Substitutions in a minibinder against a Streptomyces ATP/GTP-binding protein

The starting design is an 89-residue minibinder that lays its β-strands and their connecting loops against a loop-rich surface of its target, an ATP/GTP-binding protein from Streptomyces. Nothing here has been measured: the structures and all effects on binding are computed predictions.

Target sequence: MCTVKKLDPQPPEGSMYWKGKSPEDGGAVYERSCRTGPGTTPVYTYFVADEAANVPAVDPAEVAQQAVAKMQLSGPDIASPRANGKYVVGVPMWMWVNTSPTTFGPNSASATAGGVTVLATARVTKIVWAMGDGSAVTCNGAGTPYAASDGVQESPTCGHTYVRTSASQTGGRFTVTATSTWTVDWQVNGGGESGQLVETRQSQMQVAIGEVQVVR

Starting binder sequence: MKEVIEKAKSLGLDPKPKKHRTEKGEIDAVEIIVHSKDGKSAEVILIAPMNEEETHFQVIVLTPEDQPILELSKEELFQYIEDTVRLLQ

Co-folded model of the target and the binder:
């Protein structure tokens, strides 16, 4: 539930609370206080409006979350490493994901509540790969699919080279966890407020890392 | 590995010596890339001997999906390379 009050005193002209607007435009700065229940800590937002009677009682960020829920965002669709794949110590692994609206974006949806319609657009802005050997790799995109013409070399965008086998791990496999960061930009239809949400999703899989035997 | 390099060259390939890192240290290996005629596909293998006599080899095949290791006798390795060239021609 939200409540709205006009700030008193009003912030001075040029304050960040005016959001680049001026009192000369006929508006005032309002505070929206929203909480999920009695006794919870409120979230405050500030906005410029002409009159309190025209100010919606619904927090647009909450409407944006309803739009996001419609997208059914999920963890990365891991294309490499392959589930139950076999890989080799010392050989660069190229990591990449398939793209789709629910696993990588872009994806968009709208929601309406309390007379407010919010349009949201989501996309994955990074993927953090925990490789199971104690290392983590941050990749700022979907990765690069390996093609045999690439030879034996590191991925230009998203890769990892294991330095030990997975033999000591439970089941003889490292657990690889890919955590995507979804960045969601939302705006109120018809202008006014906008904002951003950040959410994460994960996918896990297991890889066996072996090695060429050294026989001397 | 001299024989592996000579065999690959006899098939018109460009074998490249490589140092391959294992958990226990570096070993000598040979990288062979076999390109298709149209240049749109290839086979990449990294070959290391299993013994000093070089009668058997471990062959790492680098694919988009994973990196399987084959264990081949010298005769099987040479046949594998020949078949790969023939297939991709």
């Amino acid at each position: 539930m939200c409540t709205v009050k006009k700030l008193d005193p009003q912030p001075p002209e040029g304050s960040m609370y005016w959001k680049g607007k001026s009192p000369e435009d006929g508006g005032a700065v309002y505070e929206r206080s929203c909480r999920t229940g009695p006794g919870t800590t409120p979230v405050y937002t500030y906005f410029v409006a002409d009159e309190a009677a025209n100010v919606p009682a619904v927090d647009p960020a909450e409407v944006a979350q309803q739009a996001v829920a419609k997208m059914q965002l999920s963890g990365p669709d891991i294309a490499s490493p392959r589930a139950n794949g076999k890989y080799v110590v010392g050989v660069p692994m190229w990591m990449w994901v398939n793209t789709s609206p629910t696993t990588f974006g872009p994806n968009s949806a709208s929601a309406t509540a309390g007379g407010v319609t919010v349009l949201a657009t989501a996309r994955v802005t990074k993927i953090v790969w925990a490789m199971g050997d104690g290392s983590a790799v941050t990749c700022n995109g979907a990765g690069t699919p390996y093609a045999a013409s690439d030879g034996v070399q590191e991925s230009p965008t998203c890769g990892h080279t294991y330095v030990r086998t997975s033999a000591s791990q439970t089941g003889g496999r490292f657990t690889v966890t890919a955590t995507s960061t979804w960045t969601v930009d939302w705006q109120v239809n018809g202008g006014g407020e906008s904002g951003q949400l950040v959410e994460t999703r994960q996918s896990q899989m297991q890889v066996a890392i072996g090695e060429v035997q050294v026989v001397r | 590995m001299k024989e592996v390099i000579e065999k690959a060259k006899s098939l018109g390939l460009d074998p490249k010596p490589k140092k391959h890192r294992t958990e226990k240290g570096e070993i000598d290996a040979v990288e062979i890339i076999v390109h298709s005629k149209d240049g749109k596909s290839a086979e990449v293998i990294l070959i290391a001997p299993m013994n000093e006599e070089e009668t058997h080899f471990q062959v790492i095949v680098l694919t988009p999906e994973d990196q399987p290791i084959l264990e081949l006798s010298k005769e099987e390795l040479f046949q594998y390379i020949e078949d790969t060239v023939r297939l991709l021609q």

Binder Ile60, Leu62 and Ile69 cover a hydrophobic patch made of target Val88, Val91, Tyr146, Val152 and Val212. Beside it, binder Gln67 hydrogen-bonds to the target backbone at Lys86, Val88 and Pro92. Binder Glu31 and Gln58 do likewise at target Val152 and Gln213, respectively. Each mutant is compared with the parent sequence, meaning the best design so far.

With E23H introduced, the predicted affinity of the binder for the target falls. Binder Glu23, in a loop, rests against target Arg164 near the like-charged Glu211. Histidine removes that repulsion and adds a hydrogen bond to Glu211, but leaves Arg164, while binder Asp66 loses its bond to the target Lys86 backbone. These mixed changes point to no single cause, and Glu23 stays.

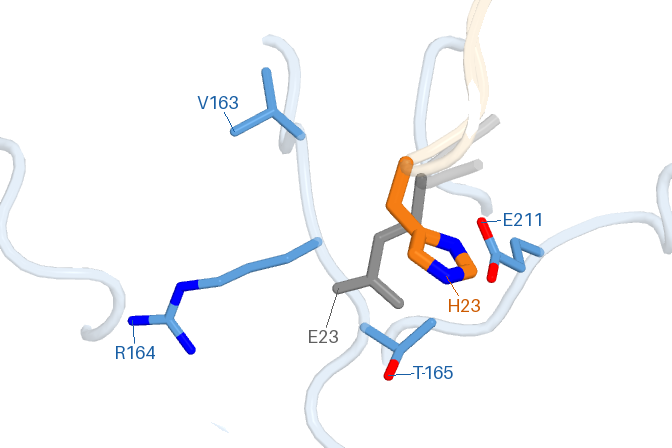
E23H near target Arg164 and Glu211, with the old side chain gray, the new one orange and target residues blue. Each close-up shows one of several predicted models, with close polar atoms joined by dashes; the discussion ignores those that don't recur across predictions.

In the T22I mutant, the binder's modelled hold on the target is stronger. Thr22, on the binder's first strand, lies against target Val214, whereas isoleucine only grazes target Val89, Glu211 and Val212. Such light contacts hardly explain the gain, though a nonpolar, strand-favoring residue may suit these valine-rich surroundings. T22I joins the parent sequence.

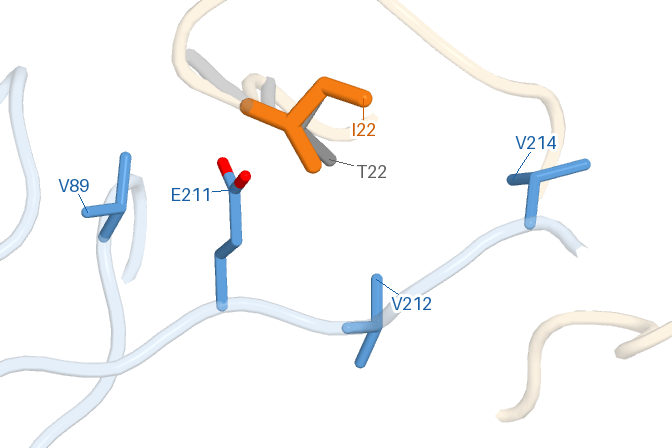
T22I among target Val89, Glu211, Val212 and Val214.

Carrying D66I, the binder is predicted to interact far more weakly than the parent sequence does. In this parent, binder loop residue Asp66 forms a salt bridge with target Arg82 and leans on Tyr87. Isoleucine cannot pair with arginine and merely brushes target Gly85, Lys86 and Tyr87, and binder Gln67 loses its bond to target Pro92. A bulky, β-branched side chain may fit this loop poorly. The substitution is dropped.

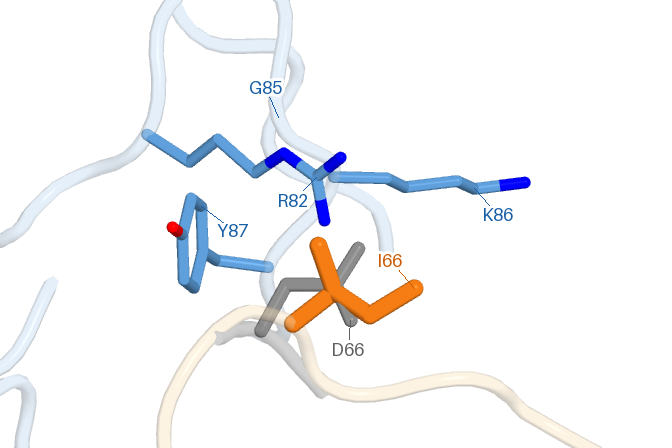
D66I beside target Arg82, Gly85, Lys86 and Tyr87.

The T63I+Q67V mutant loses a great deal of computed affinity. Binder position 63, in the same loop, gives up only a faint contact with target Tyr146. Binder Val67 keeps the main-chain bond to target Lys86 but has no amide to bond with the backbone of Val88 and Pro92. This is the likelier cause, although the substitutions are not tested separately. Neither is kept.

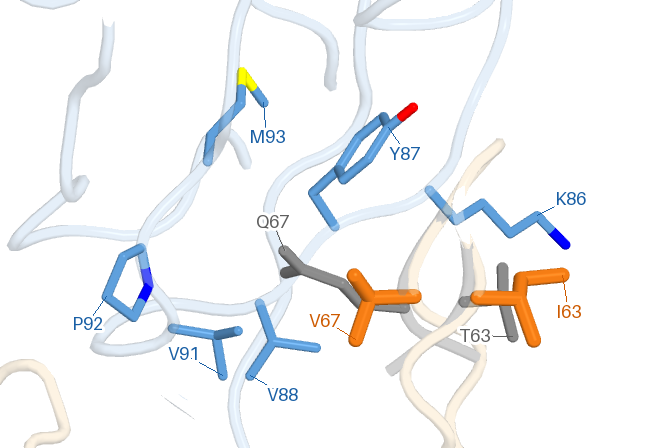
T63I+Q67V with target Lys86, Tyr87, Val88, Val91 and Pro92.

Q58N appears to improve predicted binding. On the binder's fourth strand, asparagine does what glutamine did, touching target Val212 and Gln213 and hydrogen-bonding to the Gln213 backbone. Elsewhere, binder His20 reaches target Val212 and binder Ala42 leaves target Ser149. The shorter amide may make the same bond with less flexibility to surrender. Q58N is carried forward.

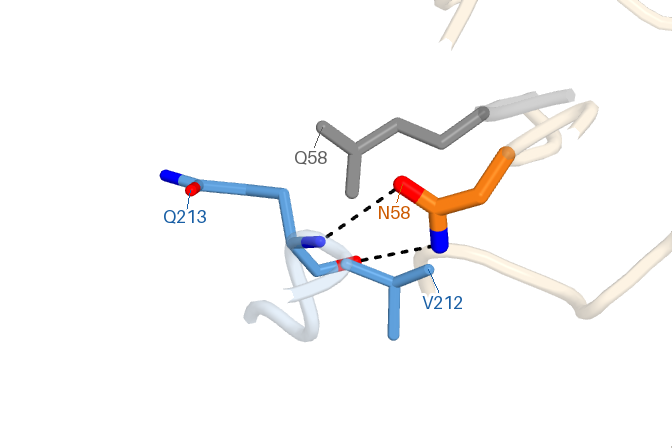
Q58N next to target Val212 and Gln213.

With L62I introduced, the computed affinity holds steady. Both isomers, on the binder's fourth strand, contact target Val91, Tyr146 and Val152, suggesting that this patch accepts either shape. Bonds from binder Asp66 to target Lys86 and from binder Gln67 to target Pro92 disappear without evident net cost. Leucine remains.

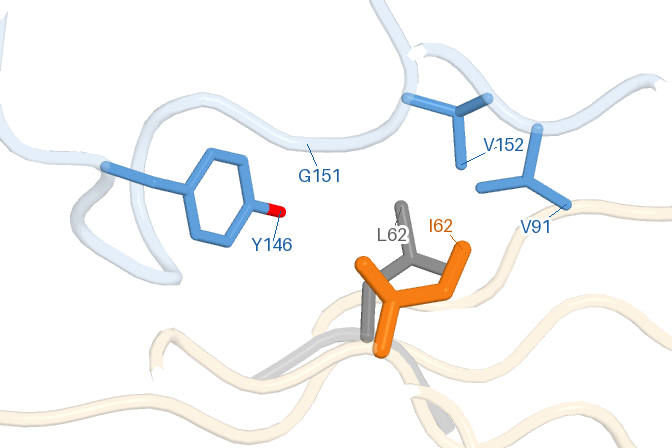
L62I against target Val91, Tyr146 and Val152.

In the K24E+I69T mutant, the binder's predicted hold on the target is unchanged. Binder loop residue Lys24 has no lasting partner, whereas glutamate forms a salt bridge with target Arg216. On the binder's fifth strand, threonine gives up most of the packing of Ile69 against target Val88 and Val212. The effects may cancel, or both may be small. The pair is set aside.

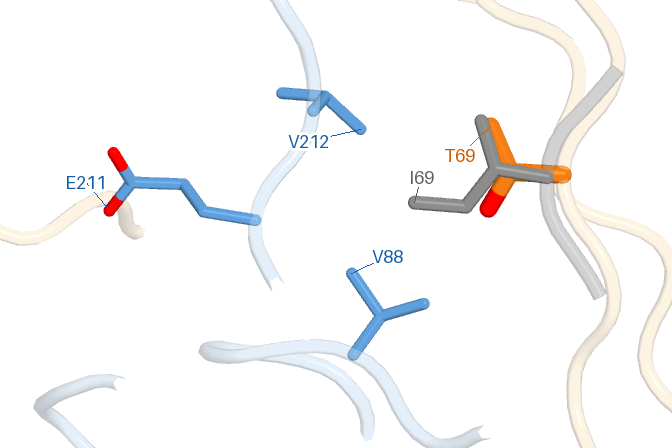
I69T near target Val88, Glu211 and Val212.

Carrying R21N, the binder forms a modelled interaction that matches that of the parent sequence. Arg21, on the binder's first strand, contacts target Val163, while asparagine just skims target Val89 and Gly90. The arginine contact seems to contribute little, and the parent sequence stands.

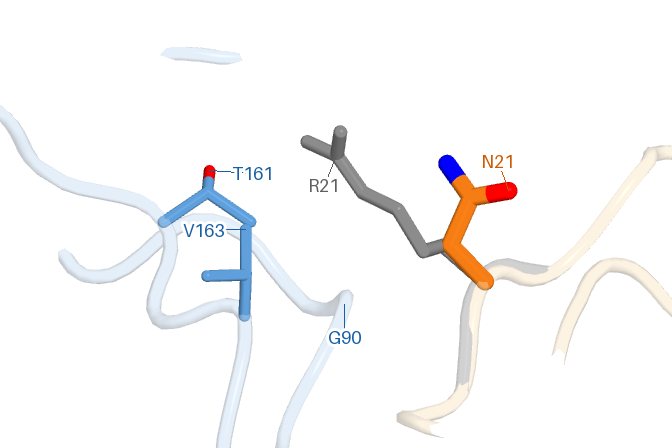
R21N with target Gly90, Thr161 and Val163.

The V44A+D66G mutant gains predicted affinity. On the binder's third strand, Ala44 still touches target Ala148 but releases Gly151. Binder Ile33 now meets target Ser149 and Gly151, and binder His35 meets Ser149, so the smaller side chain may let the sheet settle against the short target helix. Binder Gly66 sheds the aspartate's packing and its bond to target Lys86, and binder Ile60 and Leu62 leave target Val91. Aspartate is thus dispensable here, which suggests that isoleucine's shape was the earlier difficulty at position 66. Neither substitution can be credited alone, and both enter the parent sequence.

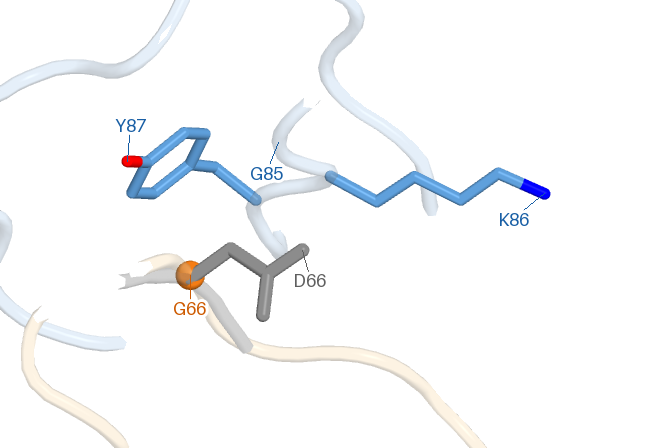
D66G beside target Gly85, Lys86 and Tyr87.

P64D appears to have no effect on computed binding. Binder loop residue Pro64 sits against the rings of target Trp96 and Tyr146, and aspartate retains only Trp96. Binder Glu65 meanwhile trades its backbone bond to target Tyr87 for a salt bridge with Arg82, perhaps compensating. Proline stays.

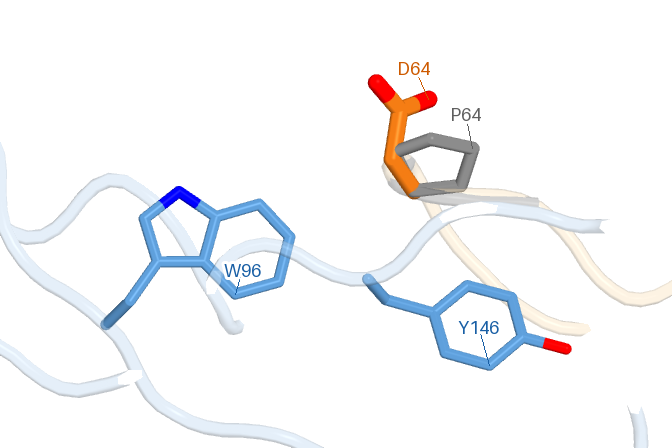
P64D near target Trp96 and Tyr146.

With R21K+I69T introduced, the expected affinity stays level. Binder position 21 touches the target only lightly with either basic residue, and binder Thr69 again withdraws from target Val88 and Val212. With no new salt bridge to offset that loss, the packing of Ile69 looks peripheral. Neither substitution is adopted.

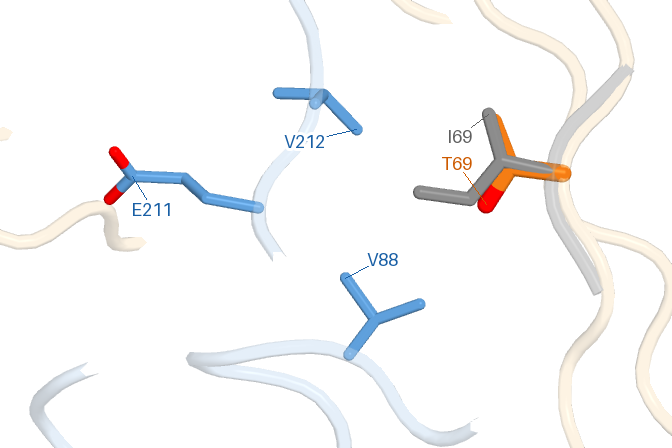
I69T alongside target Val88, Glu211 and Val212.

In the I33L mutant, the binder's modelled grip is about the same. Leucine, on the binder's second strand, keeps the contact with target Ser149 but loses Gly151, while binder Ile60 and Leu62 regain target Val91. Packing seems simply to be redistributed, and isoleucine is retained.

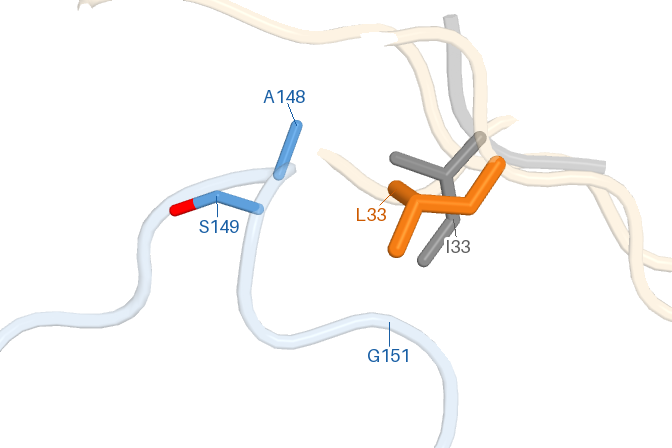
I33L facing target Ala148, Ser149 and Gly151.

Carrying I60W+E65Y, the binder forms a weaker predicted interaction than the parent sequence. Trp60, on the binder's fourth strand, touches target Val88 and Val212 as isoleucine did, and binder loop residue Tyr65 adds contacts with target Arg82 and Trp96. However, binder Met50 loses its main-chain bond to target Val215, and binder His20 shifts off target Val212. The large rings may displace other parts of the interface, though neither can be blamed alone. Both are discarded.

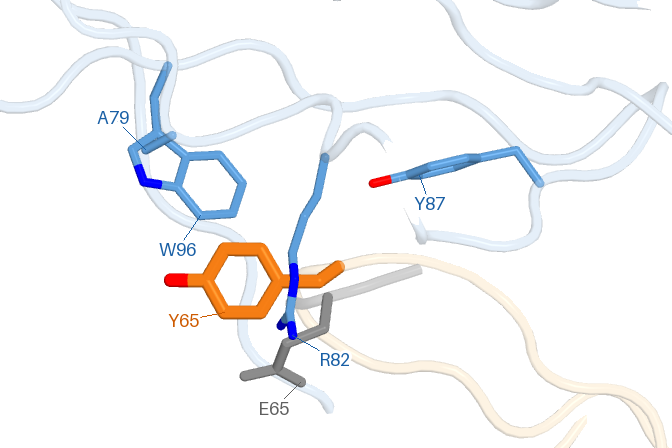
E65Y among target Arg82, Tyr87 and Trp96.

The M50Q mutant keeps its computed affinity. This binder loop position bonds to target Val215 backbone to backbone with either residue, which probably explains why the side chain matters little. Methionine remains.

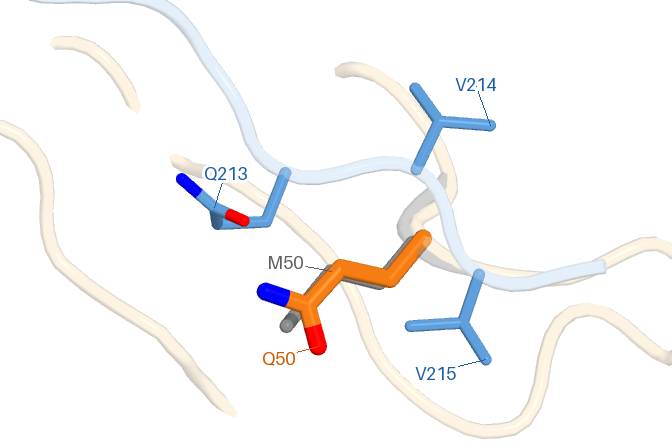
M50Q near target Gln213, Val214 and Val215.

L62V appears to leave predicted binding unaltered. The shorter binder side chain keeps target Tyr146 and exchanges Gly151 and Val152 for Val91, while binder Lys18 and Glu31 add contacts with target Val152. As with isoleucine, aliphatic character seems to count more than exact shape. The parent sequence keeps leucine.

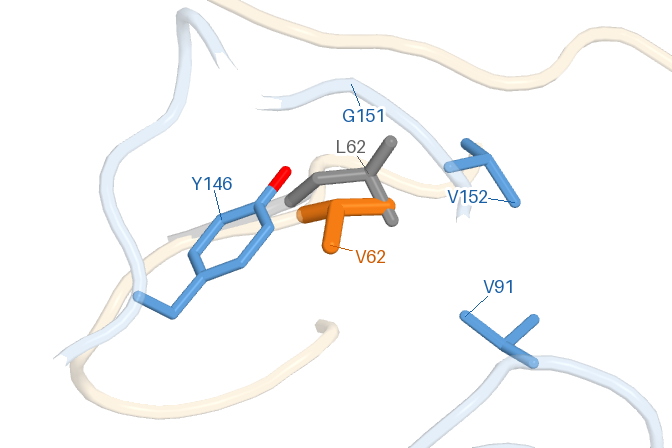
L62V with target Val91, Tyr146, Gly151 and Val152.

With E23K introduced, the modelled affinity holds steady. Binder Lys23 keeps the backbone bond to target Glu211 and removes the charge repulsion, but gives up the glutamate's contacts with target Arg164 and Thr165. Leaving Arg164 is therefore unlikely by itself to explain the histidine result, although that arose in a different parent. Glutamate stays.

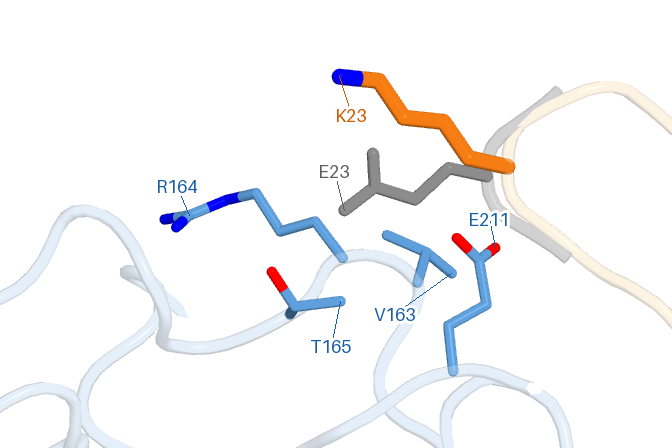
E23K near target Arg164, Thr165 and Glu211.

The best design of the series carries T22I+V44A+Q58N+D66G. It is predicted to bind far better than the starting design, and its interface is modelled with confidence.

Final binder sequence: MKEVIEKAKSLGLDPKPKKHRIEKGEIDAVEIIVHSKDGKSAEAILIAPMNEEETHFNVIVLTPEGQPILELSKEELFQYIEDTVRLLQ

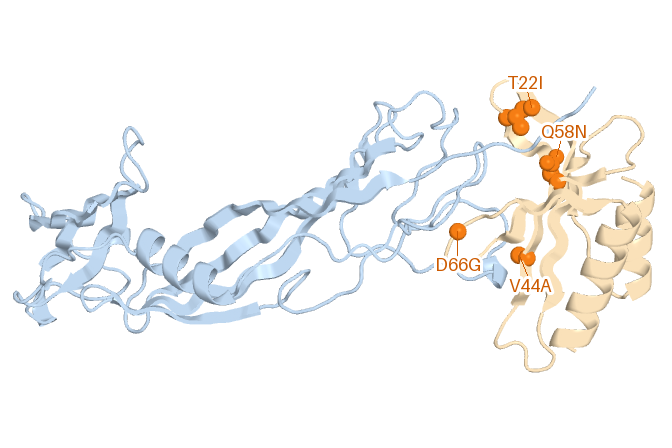
The final complex, with the target pale blue, the binder pale orange and side chains that differ from the start as orange spheres.

Against this target, the predictions favor aliphatic packing bordered by hydrogen bonds to exposed target backbone. Binder Ile60 and Leu62 cover the patch around target Val88, Tyr146, Val152 and Val212, with isoleucine or valine serving equally at 62. Amides suit the backbone sites: binder Gln67 for target Val88 and Pro92, and asparagine in preference to glutamine at binder position 58 for target Gln213. Isoleucine is favored over threonine at binder position 22, as are small residues at 44 and 66 taken together.

Binder positions 21, 24, 33, 50, 64 and 69 tolerate the replacements tried, and position 23 accepts either glutamate or lysine. The predictions disfavor histidine at 23, isoleucine at 66, large aromatic residues at 60 and 65 together, and the paired hydrophobic substitutions at 63 and 67 that remove the glutamine amide.